Target, acylphosphatase from Eubacteriales: MIRKHVIVRGRVQGVGFRYITSSIASKYHVTGWVRNEYDGSVEIEVQGPEHRVEMFLNELGQGYRFARIDSMDVTEIPTINALKEQQFRIRH

Starting antibody Fv: VH: EVQLVESGGGLVQPGGSLRLSCAASGFSLKYSWIHWVRQAPGKGLEWVASILAYRDYTSYADSVKGRFTISADTSKNTAYLQMNSLRAEDTAVYYCARQGKETIRVGSRGVVLEYWGQGTLVTVSS VL: DIQMTQSPSSLSASVGDRVTITCRASQSIGNRLAWYQQKPGKAPKLLIYSASTLHSGVPSRFSGSRSGTDFTLTISSLQPEDFATYYCQQGYSSTGILTFGQGTKVEIK

Modelled complex:
């Protein structure tokens, strides 16, 4: 199990990016959350088995036709107890 | 350019306190992991504490739990290490370091300390 | 906690020698292993991350490898500037704890 913190920059707000992020998370069975930041970026935390988190990040980074990703800043962070986070959520 | 500058080291008696500062420039501390790593004279590297400021996520080595507190002030782009109940074995050069960021093409790096300050000396002696 | 056992604690070598330093993790950490170089009076400098990837600006005579939980740093032809102390560090932070090996001092023979 690993957990990642991600800041996505570019044209990523107001284009359905958070909903696509949640869809990809469901596809790879990873948990966490996604939210918009005031500076126009999108912030993500994602947790799961290493190979599934890597598949999630790889597909997310390939882009989405209504969003332009200029950068993704990814850092590994401590995992949380899986019982405290059992799904991937869009947060505000 | 990314820079980290430690300050606040000095001579202190056992049982005393010191507060170290890690001033960051060239990046925003808000979304960065900052780590404190110490090195006793002639000894190896020992991780002390970490913080992710925007979430106030903190972690401590067992040797300092309950005595040291890591914190950050994102408005000043500065991290702090409050050291209380100091002991002779806390004598060391204290480094702050920024965790490296990953790219998708590189894959998972794990926790890697990519940028380091020059360190500040703390001496605990009676 | 994941313990990192580094060997040897010191070695003597001549310029041009091939130098090998090993580090063993007490449990699986995948490729999450970094190597640092430290010269006296200076901060550590990152050499290798992800077990085998050279950090920017690091000479190609440095290489890293992994076999299970055993990790190796190799200097193919030792140069005068390579006399330093080397540390491994596990980067598998599921617990939020970092661990360094005890270090290997590479000295001139």
């Amino acid at each position: 199990m690993i957990r990642k913190h991600v800041i996505v920059r570019g044209r990523v707000q107001g284009v359905g990016f958070r909903y696509i992020t949640s869809s990809i998370a469901s596809k790879y069975h990873v948990t966490g959350w996604v939210r918009n930041e005031y500076d126009g970026s999108v912030e993500i935390e994602v947790q799961g088995p290493e190979h599934r988190v890597e598949m999630f990040l790889n597909e997310l980074g390939q882009g989405y036709r209504f969003a332009r990703i200029d950068s993704m800043d990814v850092t590994e962070i401590p995992t949380i107890n899986a019982l405290k986070e059992q799904q991937f959520r869009i947060r505000h | 350019e990314v820079q980290l500058v430690e300050s606040g080291g000095g001579l202190v008696q056992p049982g005393g306190s010191l507060r170290l500062s890690c001033a960051a420039s060239g990046f925003s501390l808000k979304y960065s992991w900052i780590h404190w790593v110490r090195q006793a004279p002639g000894k190896g590297l020992e991780w002390v504490a970490s913080i992710l400021a925007y979430r106030d996520y903190t972690s401590y080595a067992d040797s300092v739990k309950g005595r040291f507190t890591i914190s950050a002030d994102t408005s000043k782009n500065t991290a702090y290490l409050q050291m209380n109940s100091l002991r002779a074995e806390d004598t060391a050069v204290y480094y702050c370091a920024r965790q490296g960021k990953e790219t998708i093409r590189v894959g998972s790096r794990g926790v890697v300390l990519e940028y380091w300050g020059q360190g500040t000396l703390v001496t605990v002696s009676s | 906690d994941i313990q990192m056992t580094q060997s040897p604690s010191s070695l003597s070598a001549s310029v041009g020698d091939r130098v090998t330093i090993t580090c063993r993790a007490s449990q699986s950490i995948g490729n999450r292993l970094a190597w640092y170089q430290q010269k006296p009076g200076k901060a550590p400098k990152l050499l290798i991350y992800s077990a085998s990837t050279l950090h920017s600006g690091v000479p190609s005579r440095f290489s890293g490898s992994r076999s299970g939980t055993d990790f190796t740093l190799t200097i193919s032809s030792l140069q005068p500037e390579d006399f330093a102390t080397y540390y491994c560090q596990q980067g598998y932070s599921s617990t939020g704890i970092l661990t360094f090996g005890q270090g290997t001092k590479v000295e001139i023979k």

Every structure and binding effect described here is predicted by computation, not measured.

## Round 1

H:I104V and H:S108P both alter CDR-H3 (H: and L: mark the antibody's heavy and light chains, each numbered sequentially; unprefixed residues are the target's). H:I104 packs against N58 and M72, and H:S108 hydrogen-bonds to K4 and E54. The pair gives a predicted loss, and the starting design remains the baseline.

The valine keeps both contacts and adds L57, but the proline makes no lasting contact. H:R109 gains a salt bridge to E54, while L:S94 loses a hydrogen bond to T79. Removing the serine hydroxyl is a plausible cost, though the mutations are not separated.

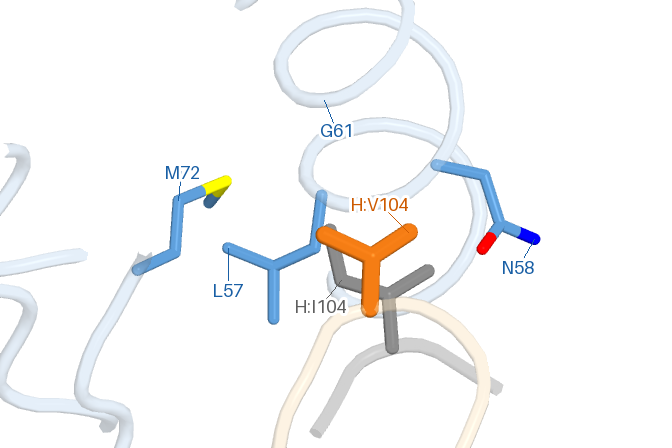
H:I104V beside target L57, N58, G61 and M72, with the old side chain gray, the new one orange and target residues blue. Throughout, dashed lines are the polar contacts of just the one model drawn; the description keeps to bonds found in a majority of the models.

## Round 2

H:R55Y replaces a CDR-H2 arginine that rests on target W33 and forms a salt bridge with E45, but lies near the positive R35 and R91. The mutation is predicted to be helpful and enters the baseline.

The pose shifts. The tyrosine hydrogen-bonds to E45 and packs against H5, E45 and I77. H:W33 trades its packing on I77 and P78 for a hydrogen bond to the E76 backbone, H:L52 reaches I77, and H:K101 bonds to T75. A neutral ring probably suits this site because it engages E45 without repelling the nearby arginines.

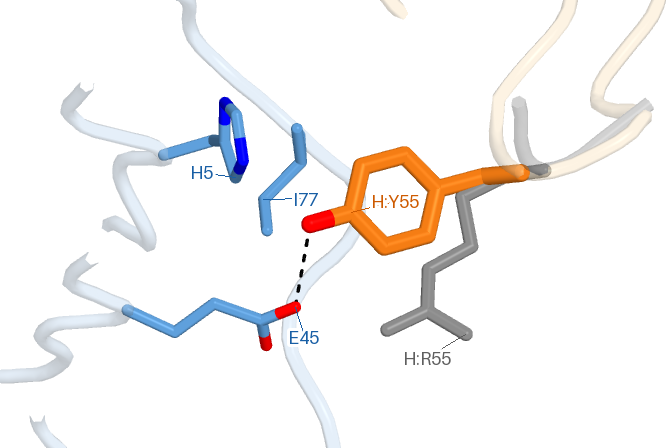
H:R55Y with target H5, E45 and I77, the old binder superimposed on the new pose.

## Round 3

H:K101V in CDR-H3 is paired with L:T95E in CDR-L3. The lysine hydrogen-bonds to T75, and the threonine lies against P78. A large predicted loss follows, and neither is kept.

The variant cannot be placed reliably on the target. Valine cannot supply the lysine's hydrogen bond, and glutamate may bring an unwelcome charge near E76; either could be responsible.

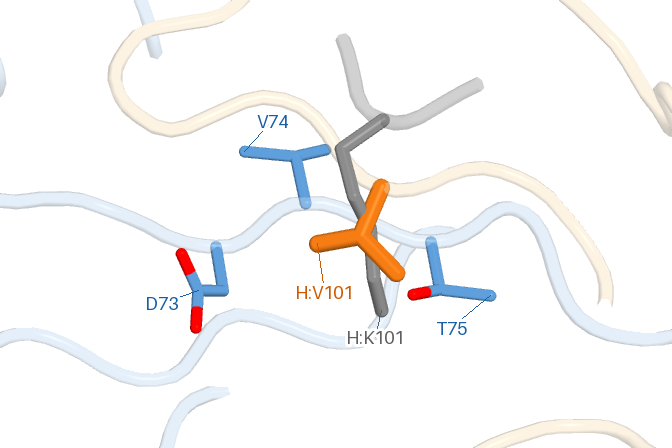
H:K101V with target D73, V74 and T75.

## Round 4

H:G107Y puts a ring on a CDR-H3 glycine that only grazes E54. It is predicted to be harmless but no improvement, so the baseline stands.

The tyrosine packs against the helical residues E54, L57 and N58. There appears to be room here, but the added contact brings no net benefit.

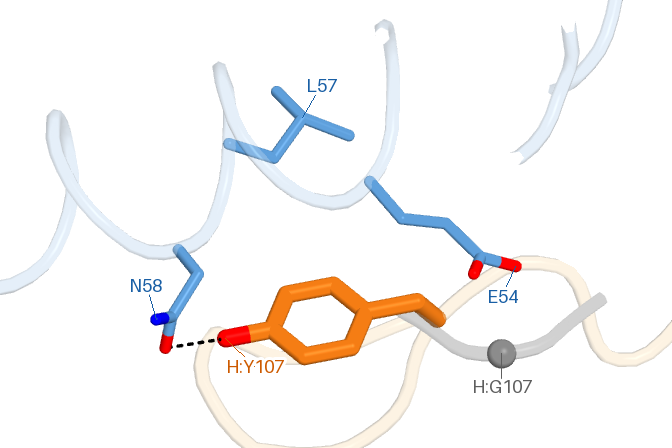
H:G107Y with target E54, L57 and N58.

## Round 5

This round combines H:Y31W in CDR-H1 with L:S93Q in CDR-L3. H:Y31 packs against H5 and I7 and bonds through its backbone to T75, while L:S93 hydrogen-bonds to E76. Together the mutations are predicted to be harmful and are dropped.

The tryptophan retains H5 and the backbone bond, exchanging I7 for E43. The glutamine finds no stable partner, although H:S108 picks up a bond to E76. The longer side chain may fit poorly where serine reached E76, but the tryptophan could also contribute.

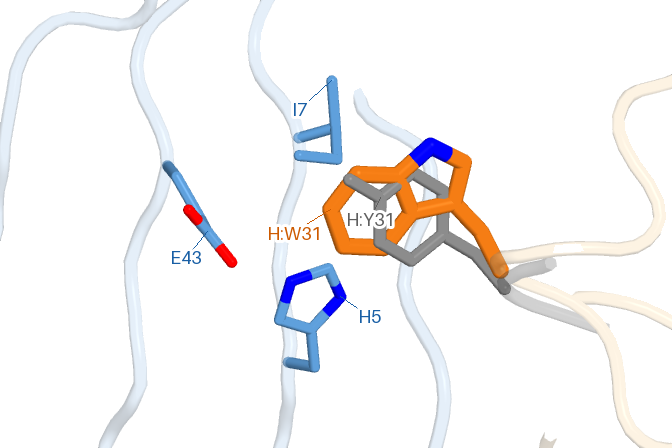
H:Y31W with target H5, I7 and E43.

## Round 6

H:W33N changes the CDR-H1 residue that bonds to the E76 backbone, and H:S108K changes a serine whose backbone now bonds to E54. The result is a large predicted loss, leaving the baseline unchanged.

No dependable binding pose emerges. Asparagine may be too short to replace the indole, and lysine, although complementary in charge to E54, may crowd the site or repel K4. Their separate effects are unknown.

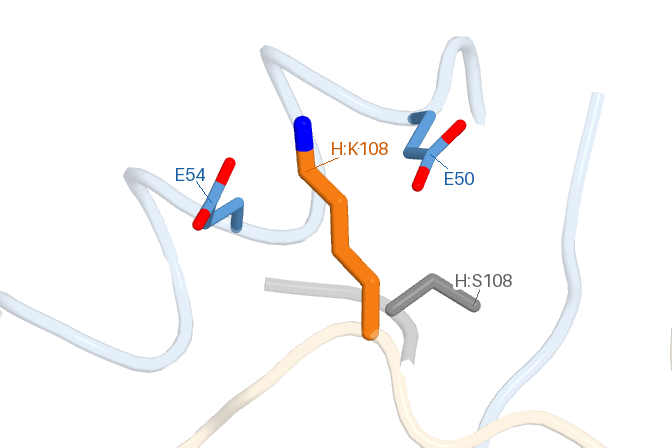
H:S108K with target E50 and E54.

## Round 7

H:L52I alters a CDR-H2 leucine that packs against I77, and H:G100A alters a CDR-H3 glycine with no persistent target contact. The pair yields a predicted gain, and both are carried forward.

The isoleucine only brushes T75, I77 and P78, and the alanine makes no lasting contact, but H:Y55 now also packs against P78. These contacts explain little; the mutations may act indirectly by shaping or stiffening the loops.

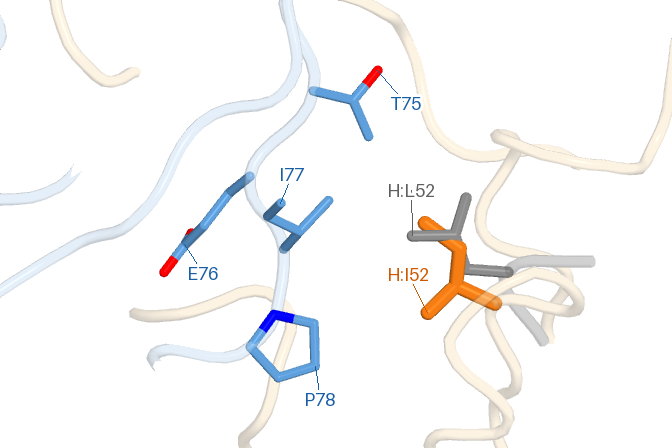
H:L52I with target T75, E76, I77 and P78.

## Round 8

H:R105G removes a CDR-H3 side chain that has no regular partner on the target. Predicted binding is essentially unchanged, and the mutation is not adopted.

The glycine backbone hydrogen-bonds to N58. The arginine seems dispensable, and added flexibility may offset the new bond.

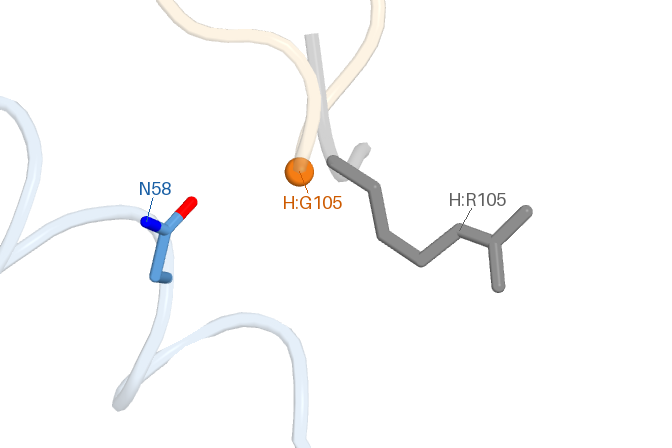
H:R105G with target N58.

## Round 9

L:Y92S shrinks a CDR-L3 residue that likewise makes no sustained target contact. It is predicted to be very harmful, and the tyrosine stays.

The serine does not engage the target either, but its neighbors suffer. L:S93 and L:S94 lose hydrogen bonds to E76, with L:S93 now merely packing against it, and H:Y55 leaves P78. The ring probably supports the loop conformation that presents the two serines.

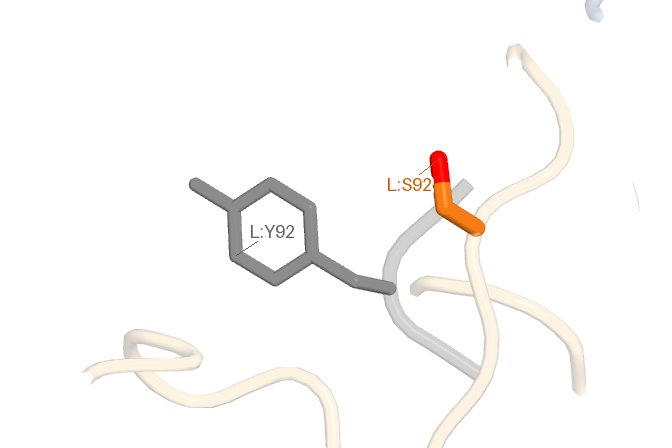
L:Y92S, with no target residue close enough to be drawn.

## Round 10

H:Y57L replaces a CDR-H2 tyrosine that packs against P78. The predicted loss is large, so the baseline is retained.

The modelled complex is too uncertain for contacts to be assigned. Aromatic rings stack well against proline, and a branched leucine probably cannot offer the same flat surface.

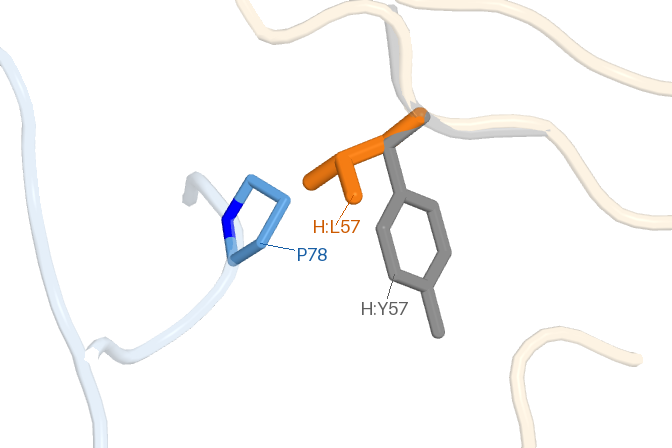
H:Y57L with target P78, the variant superimposed on the earlier design's pose.

## Round 11

H:Y31Q alters the CDR-H1 tyrosine, which at this stage packs against H5 and hydrogen-bonds to E43. This mutation is predicted to be strongly harmful and is discarded.

The variant has no convincing placement on the target. Glutamine can form hydrogen bonds, but it lacks the rigid ring that likely lets tyrosine cover H5 while directing a hydroxyl at E43.

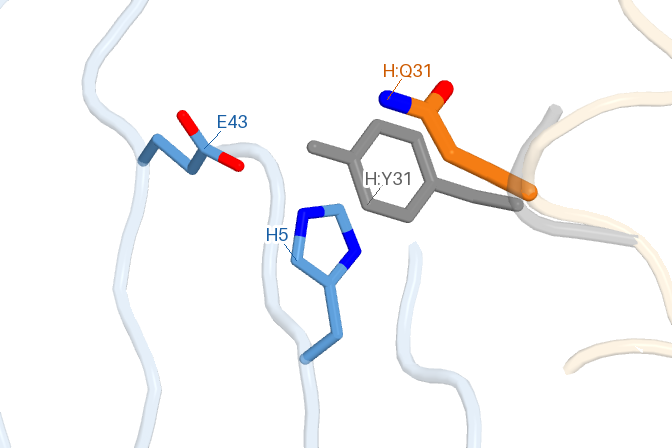
H:Y31Q with target H5 and E43, the variant superimposed on the earlier design's pose.

## Round 12

L:S93H changes, on its own, the CDR-L3 serine that hydrogen-bonds to E76. It causes a large predicted loss and is not kept.

The histidine holds no contact, and L:S94 loses its backbone bond to E76 as well. Consistent with the glutamine in round 5, a larger polar side chain seems unable to reproduce the serine's geometry.

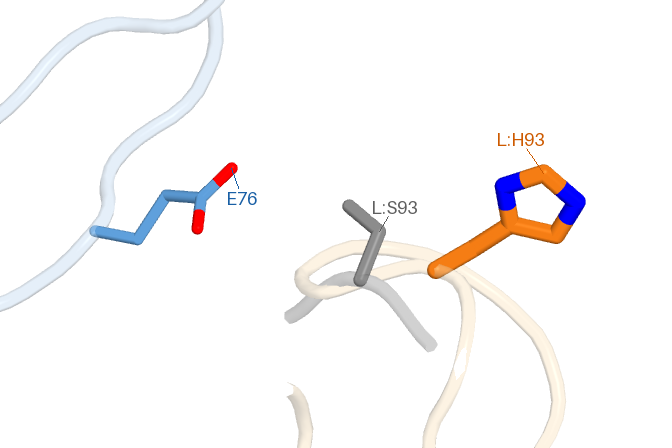
L:S93H with target E76.

## Round 13

H:R105G and L:Y92S are now combined; neither original residue is in steady contact with the target. The combination is predicted to be harmful, though less so than L:Y92S alone, and the baseline holds.

The glycine again bonds to N58, and H:I104 adds packing against V74, which may soften the loss. The two hydrogen bonds to E76 and the H:Y55 contact with P78 disappear as in round 9, again suggesting a supporting role for L:Y92.

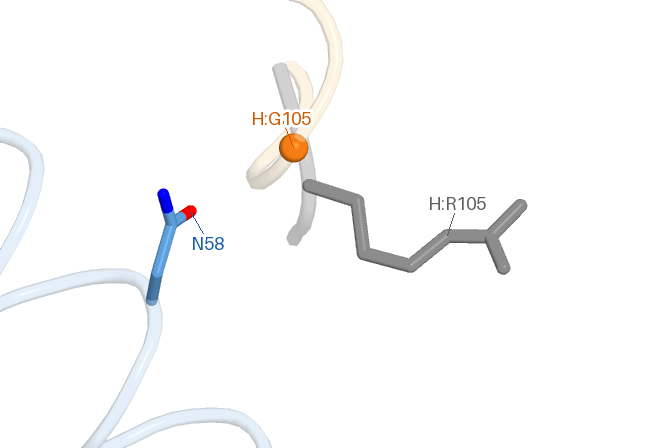
H:R105G with target N58.

## Round 14

H:I104V is paired with H:R109Q, both in CDR-H3. The isoleucine packs against M72, and the arginine has no consistent partner. The outcome is a predicted gain, and both mutations join the baseline.

The valine touches N58 as well as M72. The glutamine makes no lasting contact, but the neighboring H:S108 gains hydrogen bonds to K4 and E54, suggesting a better-seated loop. Neither mutation can be credited alone, although the contrast with round 1 fits the idea that proline was the liability there.

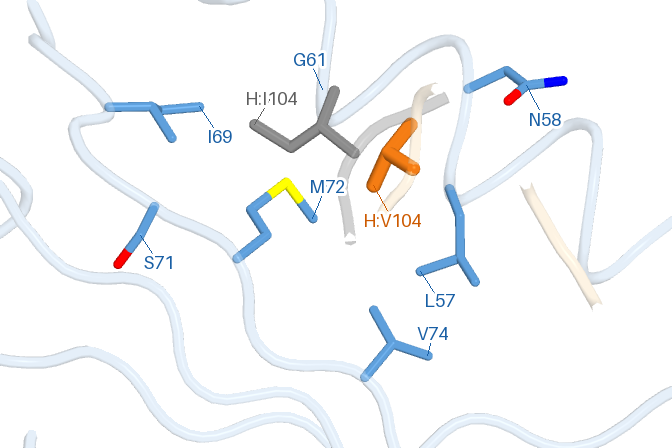
H:I104V with nearby target residues, including L57, N58, M72 and V74.

## Round 15

H:E102D in CDR-H3 accompanies L:S93D in CDR-L3. H:E102 forms a salt bridge with K4, packs against V74 and bonds to it backbone to backbone; L:S93 hydrogen-bonds to E76. A large loss is predicted, and both are rejected.

H:D102 preserves the glutamate's contacts but lies near the negative E76, and L:D93 has no stable partner. H:Y31 loses E43 while gaining a backbone bond to T75, H:Y55 loses P78, and H:S108 loses E54. Replacing a hydrogen-bond donor with added negative charge around E76 is a likely cause, though the effect cannot be divided between the mutations.

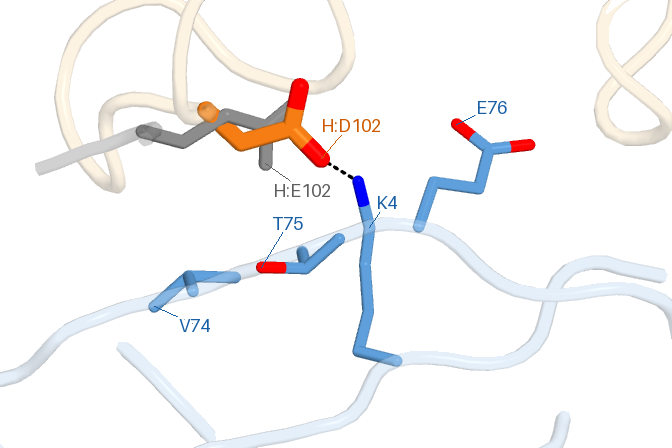
H:E102D with target K4, V74, T75 and E76.

## The resulting design

The best design is the baseline from round 14, carrying H:L52I, H:R55Y, H:G100A, H:I104V and H:R109Q. It shows a large predicted gain over the start, and its interface is modelled with confidence.

Final sequence: VH: EVQLVESGGGLVQPGGSLRLSCAASGFSLKYSWIHWVRQAPGKGLEWVASIIAYYDYTSYADSVKGRFTISADTSKNTAYLQMNSLRAEDTAVYYCARQAKETVRVGSQGVVLEYWGQGTLVTVSS VL: DIQMTQSPSSLSASVGDRVTITCRASQSIGNRLAWYQQKPGKAPKLLIYSASTLHSGVPSRFSGSRSGTDFTLTISSLQPEDFATYYCQQGYSSTGILTFGQGTKVEIK

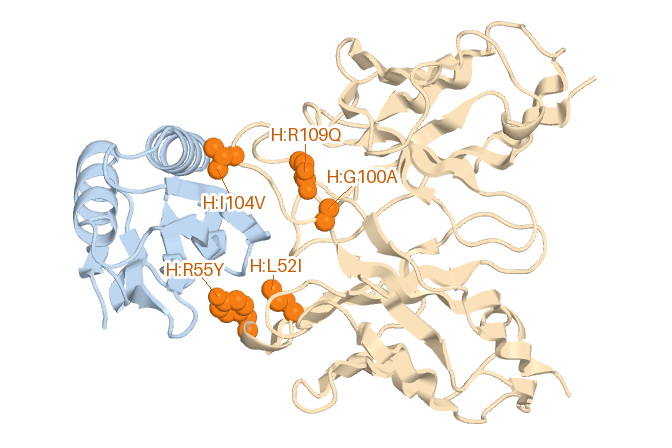
The final complex, with the target pale blue, the binder pale orange and side chains that differ from the start as orange spheres.

## What the target wants

The predictions favor a binder that follows the target from M72 to P78. E76 is best met by neutral hydrogen-bond donors: H:W33 at its backbone, together with the small serines L:S93 and L:S94. H:K101 bonds to T75, and H:E102 pairs with the V74 backbone while forming a salt bridge with K4.

Tyrosines are favored at H:Y31 for H5 and E43, at H:Y55 for E45, I77 and P78, and at H:Y57 for P78, which L:T95 also touches. On the helical side, a compact hydrophobe at H:V104 meets N58 and M72, the H:S108 hydroxyl links K4 and E54, and L:R32 pairs with E50.

The predictions argue against positive charge near R35 and R91, larger or acidic replacements for L:S93, and non-aromatic replacements for H:Y31 or H:Y57. They also favor keeping L:Y92, which appears to support the interface without directly engaging the target.